Biochemist: The target is the tail terminator from Kibdelosporangium.

Target sequence: MVTQWPVVVMPDPTQLLIDLLSAHPQLPARLSGKVSSELPPDFPEGLPRLQVRAVPGAGARPVKIRVGQTAFDLNSYAVTVDEAEHNGRIVAAIVQSLVGKSTANGGIVDVEVTEPFPIPDVTTAERWVIPAIIAYRPI

Starting minibinder: HREHERERERREKLRGLVRGLMEELASYYSYGLSEEEGKELLSKAKKLAEENGVDVSDVKVEEVVESRELMYDFLGILRDMVRQ

In silico complex, binder last:
Amino acid sequence: MVTQWPVVVMPDPTQLLIDLLSAHPQLPARLSGKVSSELPPDFPEGLPRLQVRAVPGAGARPVKIRVGQTAFDLNSYAVTVDEAEHNGRIVAAIVQSLVGKSTANGGIVDVEVTEPFPIPDVTTAERWVIPAIIAYRPI
Amino acid sequence: HREHERERERREKLRGLVRGLMEELASYYSYGLSEEEGKELLSKAKKLAEENGVDVSDVKVEEVVESRELMYDFLGILRDMVRQ
């Protein structure tokens, strides 16, 4: 091992966020096991669901040594607008609580969550979007 | 048969275009694309609706880009267009 120029591999921020959201004790019970980056092939079956979608280019900048930043749209999908909103607002609160939390792969340094909003989906699902910018670091 | 298959392909392509436009507009809402970029996306969406026979003559891009309520309603029109 060459120690003079250690390579720092940044964690996958999408998976970091999925893991922390999925483990949070206040995640709505109906979202248990339903937090993912990809929607399943049978979507919109299996509602409600939370999608963690990275938004390329939005607020993005070159990765600094030891601190990365990625913007996300967290999509709260449900059969009804009310459930999508309710789950979305809880998820927004959970994301705000993640500052300083870690997994084995990395940690959250800072978050910026802006006002959640509804947007139509091409499927029958109702969608509520939680915009979040996550600053993160390796362990 | 050929006519039926071409119509299915057209609808699948339309749904994909609308999905793409909706995702770009969600990013506009979330992260503040310039007003000019938002207008360009909305103009593309309006043209797409017109090309598919949907009456959007009353939709004013300049007003929609500044109003979440008008944007939601317009995107609902696009959603309904591809559900048929």
């Amino acid at each position: 091992m060459v120690t003079q120029w250690p390579v720092v591999v940044m964690p996958d921020p999408t998976q970091l966020l999925i893991d922390l959201l999925s483990a949070h004790p206040q995640l709505p019970a109906r979202l248990s096991g339903k937090v993912s980056s990809e929607l399943p092939p049978d979507f919109p079956e299996g509602l409600p669901r939370l999608q963690v979608r990275a938004v390329p280019g939005a607020g993005a900048r070159p990765v600094k040594i030891r601190v990365g930043q990625t913007a996300f749209d967290l999509n709260s999908y449900a059969v009804t607008v009310d459930e999508a909103e309710h789950n979305g607002r809880i998820v927004a609160a959970i994301v705000q609580s993640l500052v300083g939390k870690s997994t084995a792969n990395g940690g959250i340094v800072d978050v910026e969550v802006t006002e959640p909003f509804p947007i139509p989906d091409v499927t029958t699902a109702e969608r509520w979007v939680i915009p979040a910018i996550i600053a993160y670091r390796p362990i | 048969h050929r006519e039926h298959e071409r119509e299915r392909e057209r609808r699948e392509k339309l749904r994909g275009l609308v999905r793409g436009l909706m995702e770009e507009l969600a990013s506009y809402y979330s992260y503040g694309l310039s007003e000019e970029e938002g207008k360009e996306l909305l103009s593309k969406a309006k043209k797409l609706a017109e090309e598919n026979g949907v009456d959007v003559s009353d939709v004013k891009v300049e007003e929609v880009v500044e109003s979440r309520e008008l944007m939601y309603d317009f995107l609902g029109i696009l959603r309904d267009m591809v559900r048929q």

Structural biologist: Every structure and outcome here is a computational prediction, with nothing measured in a lab.

Biochemist: The first variant pairs E40K in binder helix 2 with G76S in helix 4. What do the original residues touch?

Structural biologist: E40 has no steady target contact, and G76 grazes target P120. The variant scores above the start and becomes the reference, the design that subsequent replacements build on. K40 and S76 add no contacts, so the gain is unexplained, and neither can take sole credit.

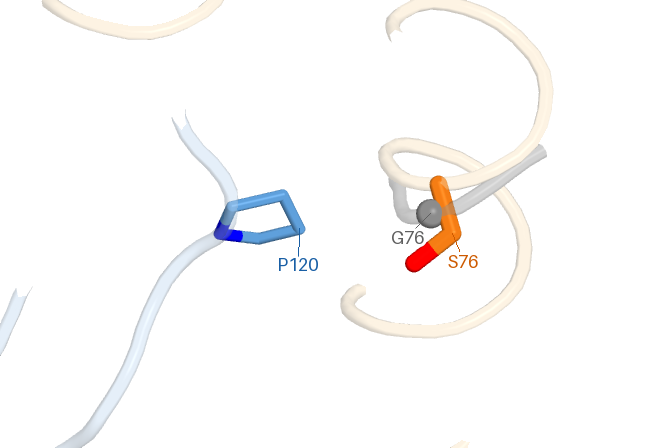
G76S beside target P120, with the old side chain gray, the new one orange and target residues blue. The close-ups each come from a single predicted structure, whose polar contacts are dashed; the discussion ignores those that don't recur across predictions.

Biochemist: What about Y31V, in helix 1?

Structural biologist: Y31 lies against target V55, A58, A71, F72, P131 and I133, and hydrogen-bonds to the backbone of F72 and A132. The replacement underperforms in silico. Valine reaches only V55 and A58, probably because it is too short to cover this nonpolar patch, and it has no hydroxyl for the backbone.

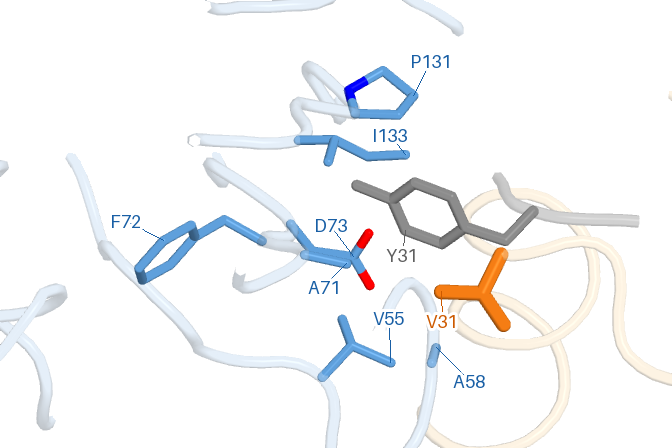
Y31V among target V55, A58, A71, F72, P131 and I133.

Biochemist: And M22A, on the same helix?

Structural biologist: M22 rests on the target loop at P120, D121 and V122. Alanine is expected to hurt. It merely brushes target I119, which suggests that methionine's length is needed to fill the space against the loop.

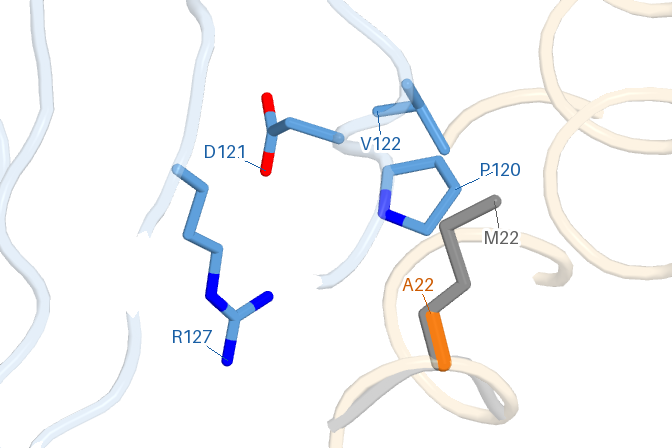
M22A with target P120, D121 and V122.

Biochemist: How does the charge reversal E23R fare?

Structural biologist: E23, also in helix 1, forms salt bridges with target R53 and R127, though it lies near the target's acidic D121. The variant scores below the reference. Arginine touches R53, but the bridges give way to neighboring positive charges, and the lost attraction is the likely cost.

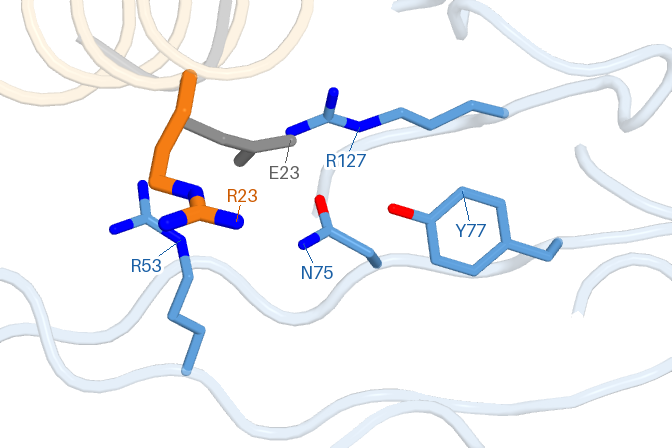
E23R near target R53 and R127.

Biochemist: What happens a turn further along, with S27D?

Structural biologist: S27 hydrogen-bonds to target R53. This variant outperforms the reference in silico and takes its place. Aspartate makes a salt bridge with R53 and touches target V55, which apparently outweighs having the target's negative D73 nearby.

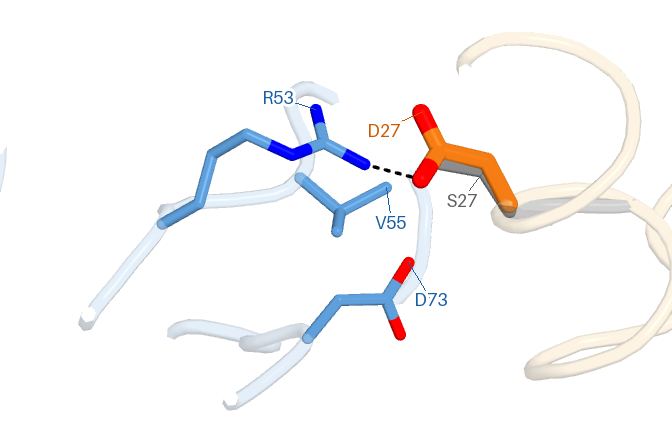
S27D with target R53, V55 and D73.

Biochemist: And E23Y?

Structural biologist: E23 still pairs with target R53 and R127, and tyrosine scores far below the reference. It lies against those arginines without offering a negative charge, the probable problem. New contacts, from binder A26 to target I119 and binder Y72 to target E126, do not compensate.

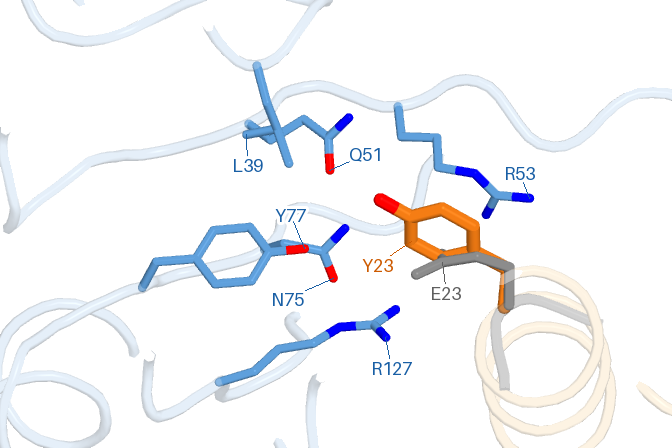
E23Y amid target R53, N75, Y77 and R127.

Biochemist: What does L17E do in helix 1?

Structural biologist: L17 makes no consistent contact with the target. The replacement is expected to help, and it joins the reference. Glutamate makes none either, so the contacts leave this gain unexplained.

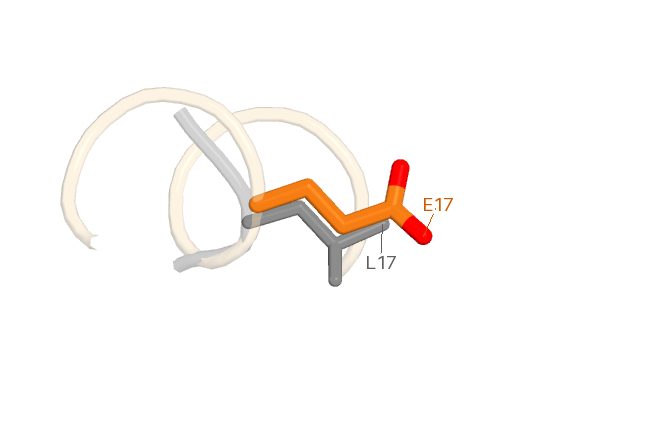
L17E, with no target residue close enough to draw.

Biochemist: And L70K, in helix 4?

Structural biologist: L70 likewise lacks a steady target partner. The variant scores about level with the reference and is not kept. Lysine also stays out of the interface, which may be why little changes.

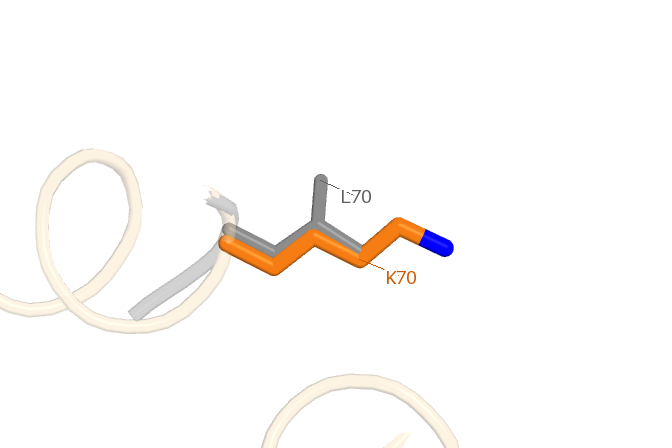
L70K, with no target residue within drawing range.

Biochemist: How about R68K, on that same helix?

Structural biologist: R68 leans on target F117 and hydrogen-bonds to the backbone of target E115. Lysine makes no appreciable difference in silico, so arginine stays. K68 keeps the F117 contact without the hydrogen bond, suggesting that this bond contributes little.

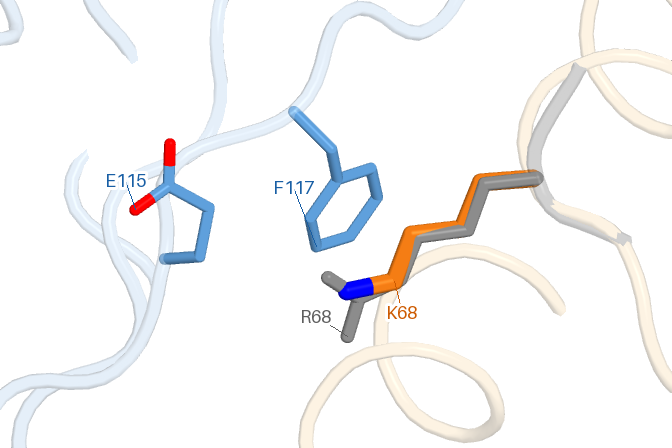
R68K beside target E115 and F117.

Biochemist: Back in helix 1, what comes of S30I?

Structural biologist: S30 hydrogen-bonds to target D73 and sits against P131. Isoleucine is expected to hurt badly. It touches target F117 and P131 but cannot bond to D73. Binder V18, Y31 and R68 also lose their respective contacts with target V122, F72 and E115. A bulky nonpolar group may both deprive D73 of a partner and shift the binder.

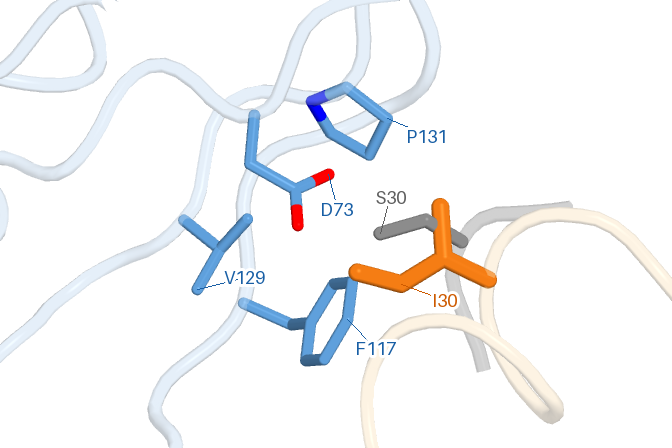
S30I with target D73, F117, V129 and P131.

Biochemist: What about E23Q together with R68L?

Structural biologist: E23 bridges to target R53 and R127, while R68 contacts target E115 and F117. The pair scores below the reference. Q23 only touches R53, and L68 retains just F117, although binder A26 and Y72 pick up target I119 and E126. The other replacements at 23 point toward the missing charge, but this variant cannot separate the effects.

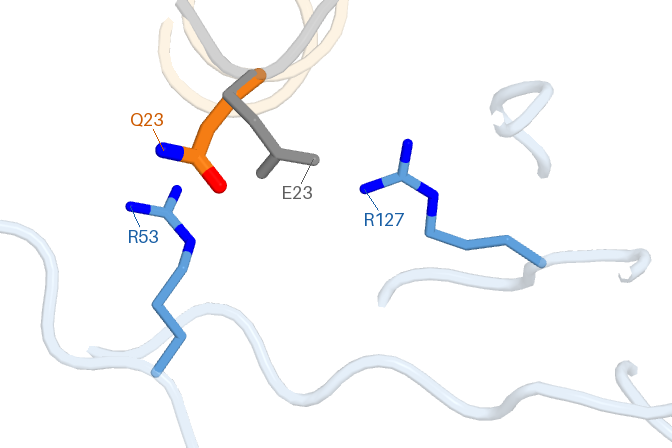
E23Q near target R53 and R127.

Biochemist: And A26R, in helix 1?

Structural biologist: A26 lightly contacts target D73, F117 and I119. Arginine underperforms by a wide margin in silico. It forms a salt bridge with D73 and presses against target R53, I119 and V129, but brings its positive charge close to target R53 and R127. Meanwhile, binder R15 and V18 let go of target V122, and binder R68 of target E115. Crowding and repulsion plausibly outweigh the new bridge.

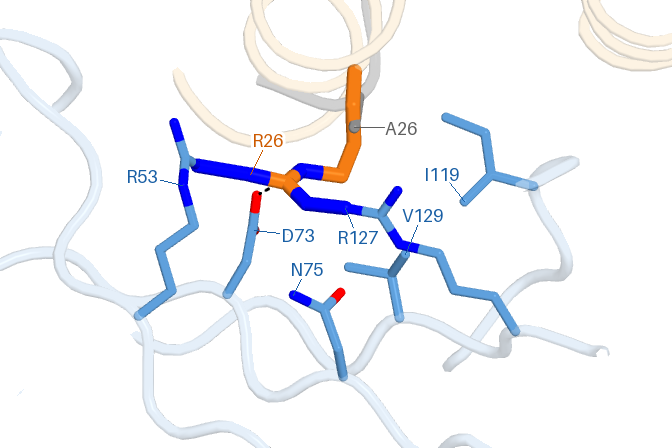
A26R among target R53, D73, I119, R127 and V129.

Biochemist: What does E23A show?

Structural biologist: Here the glutamate pairing with target R53 and R127 is cut back to a methyl group. The variant scores far below the reference. A23 has no steady target contact, and binder M22 loses target D121. Since alanine adds neither bulk nor positive charge, losing the salt bridges seems costly in itself.

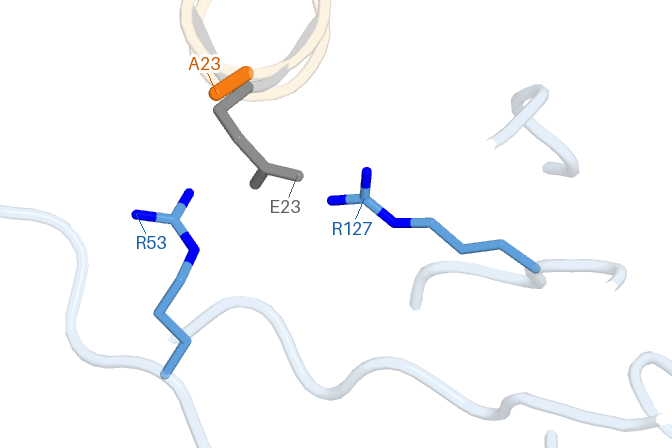
E23A with target R53 and R127.

Biochemist: How do R19W and M71W fare together?

Structural biologist: R19, in helix 1, touches target V122, and M71, in helix 4, lies against target F117 and I119. The combination is expected to hurt considerably. W19 contacts target V122 and T123, but W71 finds no steady partner, and binder R15, M22 and R68 lose their respective contacts with target V122, D121 and E115. The large rings may disturb the fit, though neither can be blamed individually.

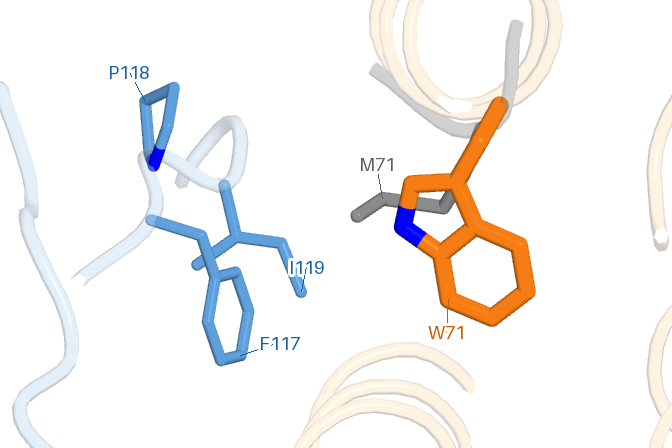
M71W near target F117, P118 and I119.

Biochemist: And E23D with Y29N, both in helix 1?

Structural biologist: E23 has its bridges to target R53 and R127, and Y29 rests on target F117. This variant roughly ties with the reference, which stays unchanged. D23 bridges only to R127, and N29 still touches F117. Binder R19 gains a salt bridge with target D121, while binder M71 loses target F117 and I119. Keeping a negative charge at 23 may preserve what matters, but other changes could be offsetting a loss.

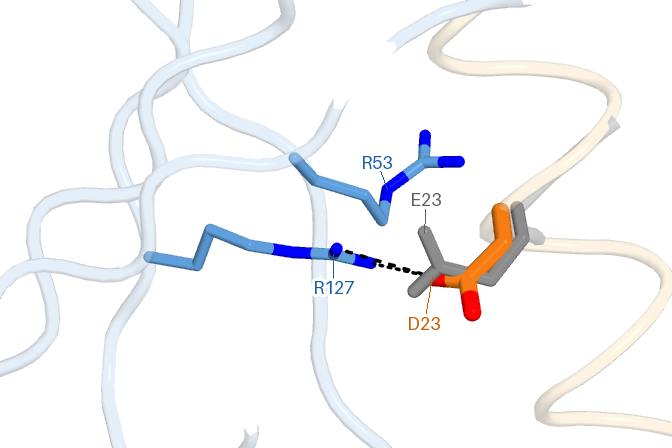
E23D beside target R53 and R127.

Biochemist: What about E35L, in helix 2?

Structural biologist: E35 has no persistent target contact. The variant outperforms the reference in silico and is carried forward. Leucine gains no such contact, so the interface offers no explanation.

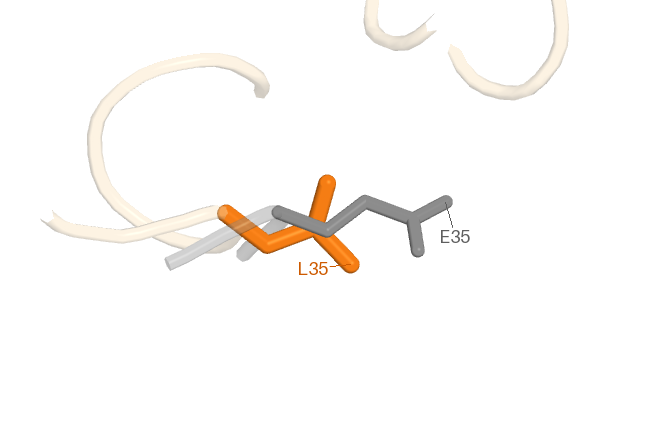
E35L, with no target residue near enough to show.

Biochemist: Which design comes out best overall?

Structural biologist: The one carrying L17E, S27D, E35L, E40K and G76S. It scores far above the start, and its interface is predicted with confidence.

Final sequence: HREHERERERREKLRGEVRGLMEELADYYSYGLSLEEGKKLLSKAKKLAEENGVDVSDVKVEEVVESRELMYDFLSILRDMVRQ

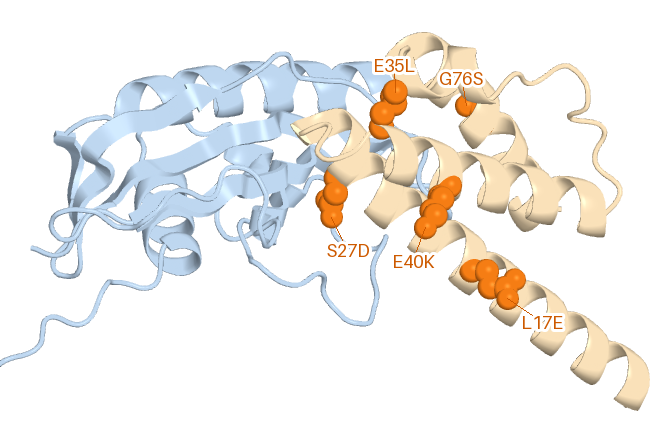
The whole final complex, with the target pale blue, the binder pale orange and side chains that differ from the start as orange spheres.

Biochemist: So what does this target want from a binder?

Structural biologist: The predictions favor acidic side chains at binder positions 23 and 27, with 23 facing target R53 and R127 and 27 pairing with R53. Along the same helix, they favor a long nonpolar side chain at 22 against the target's P120 to V122 loop, a small residue at 26, a small hydrogen-bonding one at 30 for target D73, and tyrosine at 31 to cover the nonpolar patch and reach the target backbone.

In binder helix 4, M71, Y72 and L75 line the target stretch from F117 to P120, though their individual contributions are untested, and position 68 accepts lysine as well as arginine. Positions without steady target contacts, such as 17 and 35, can matter too.

The changes expected to hurt are removing the negative charge at 23, shrinking 22 or 31, putting arginine at 26 or isoleucine at 30, and placing tryptophans at 19 and 71 together.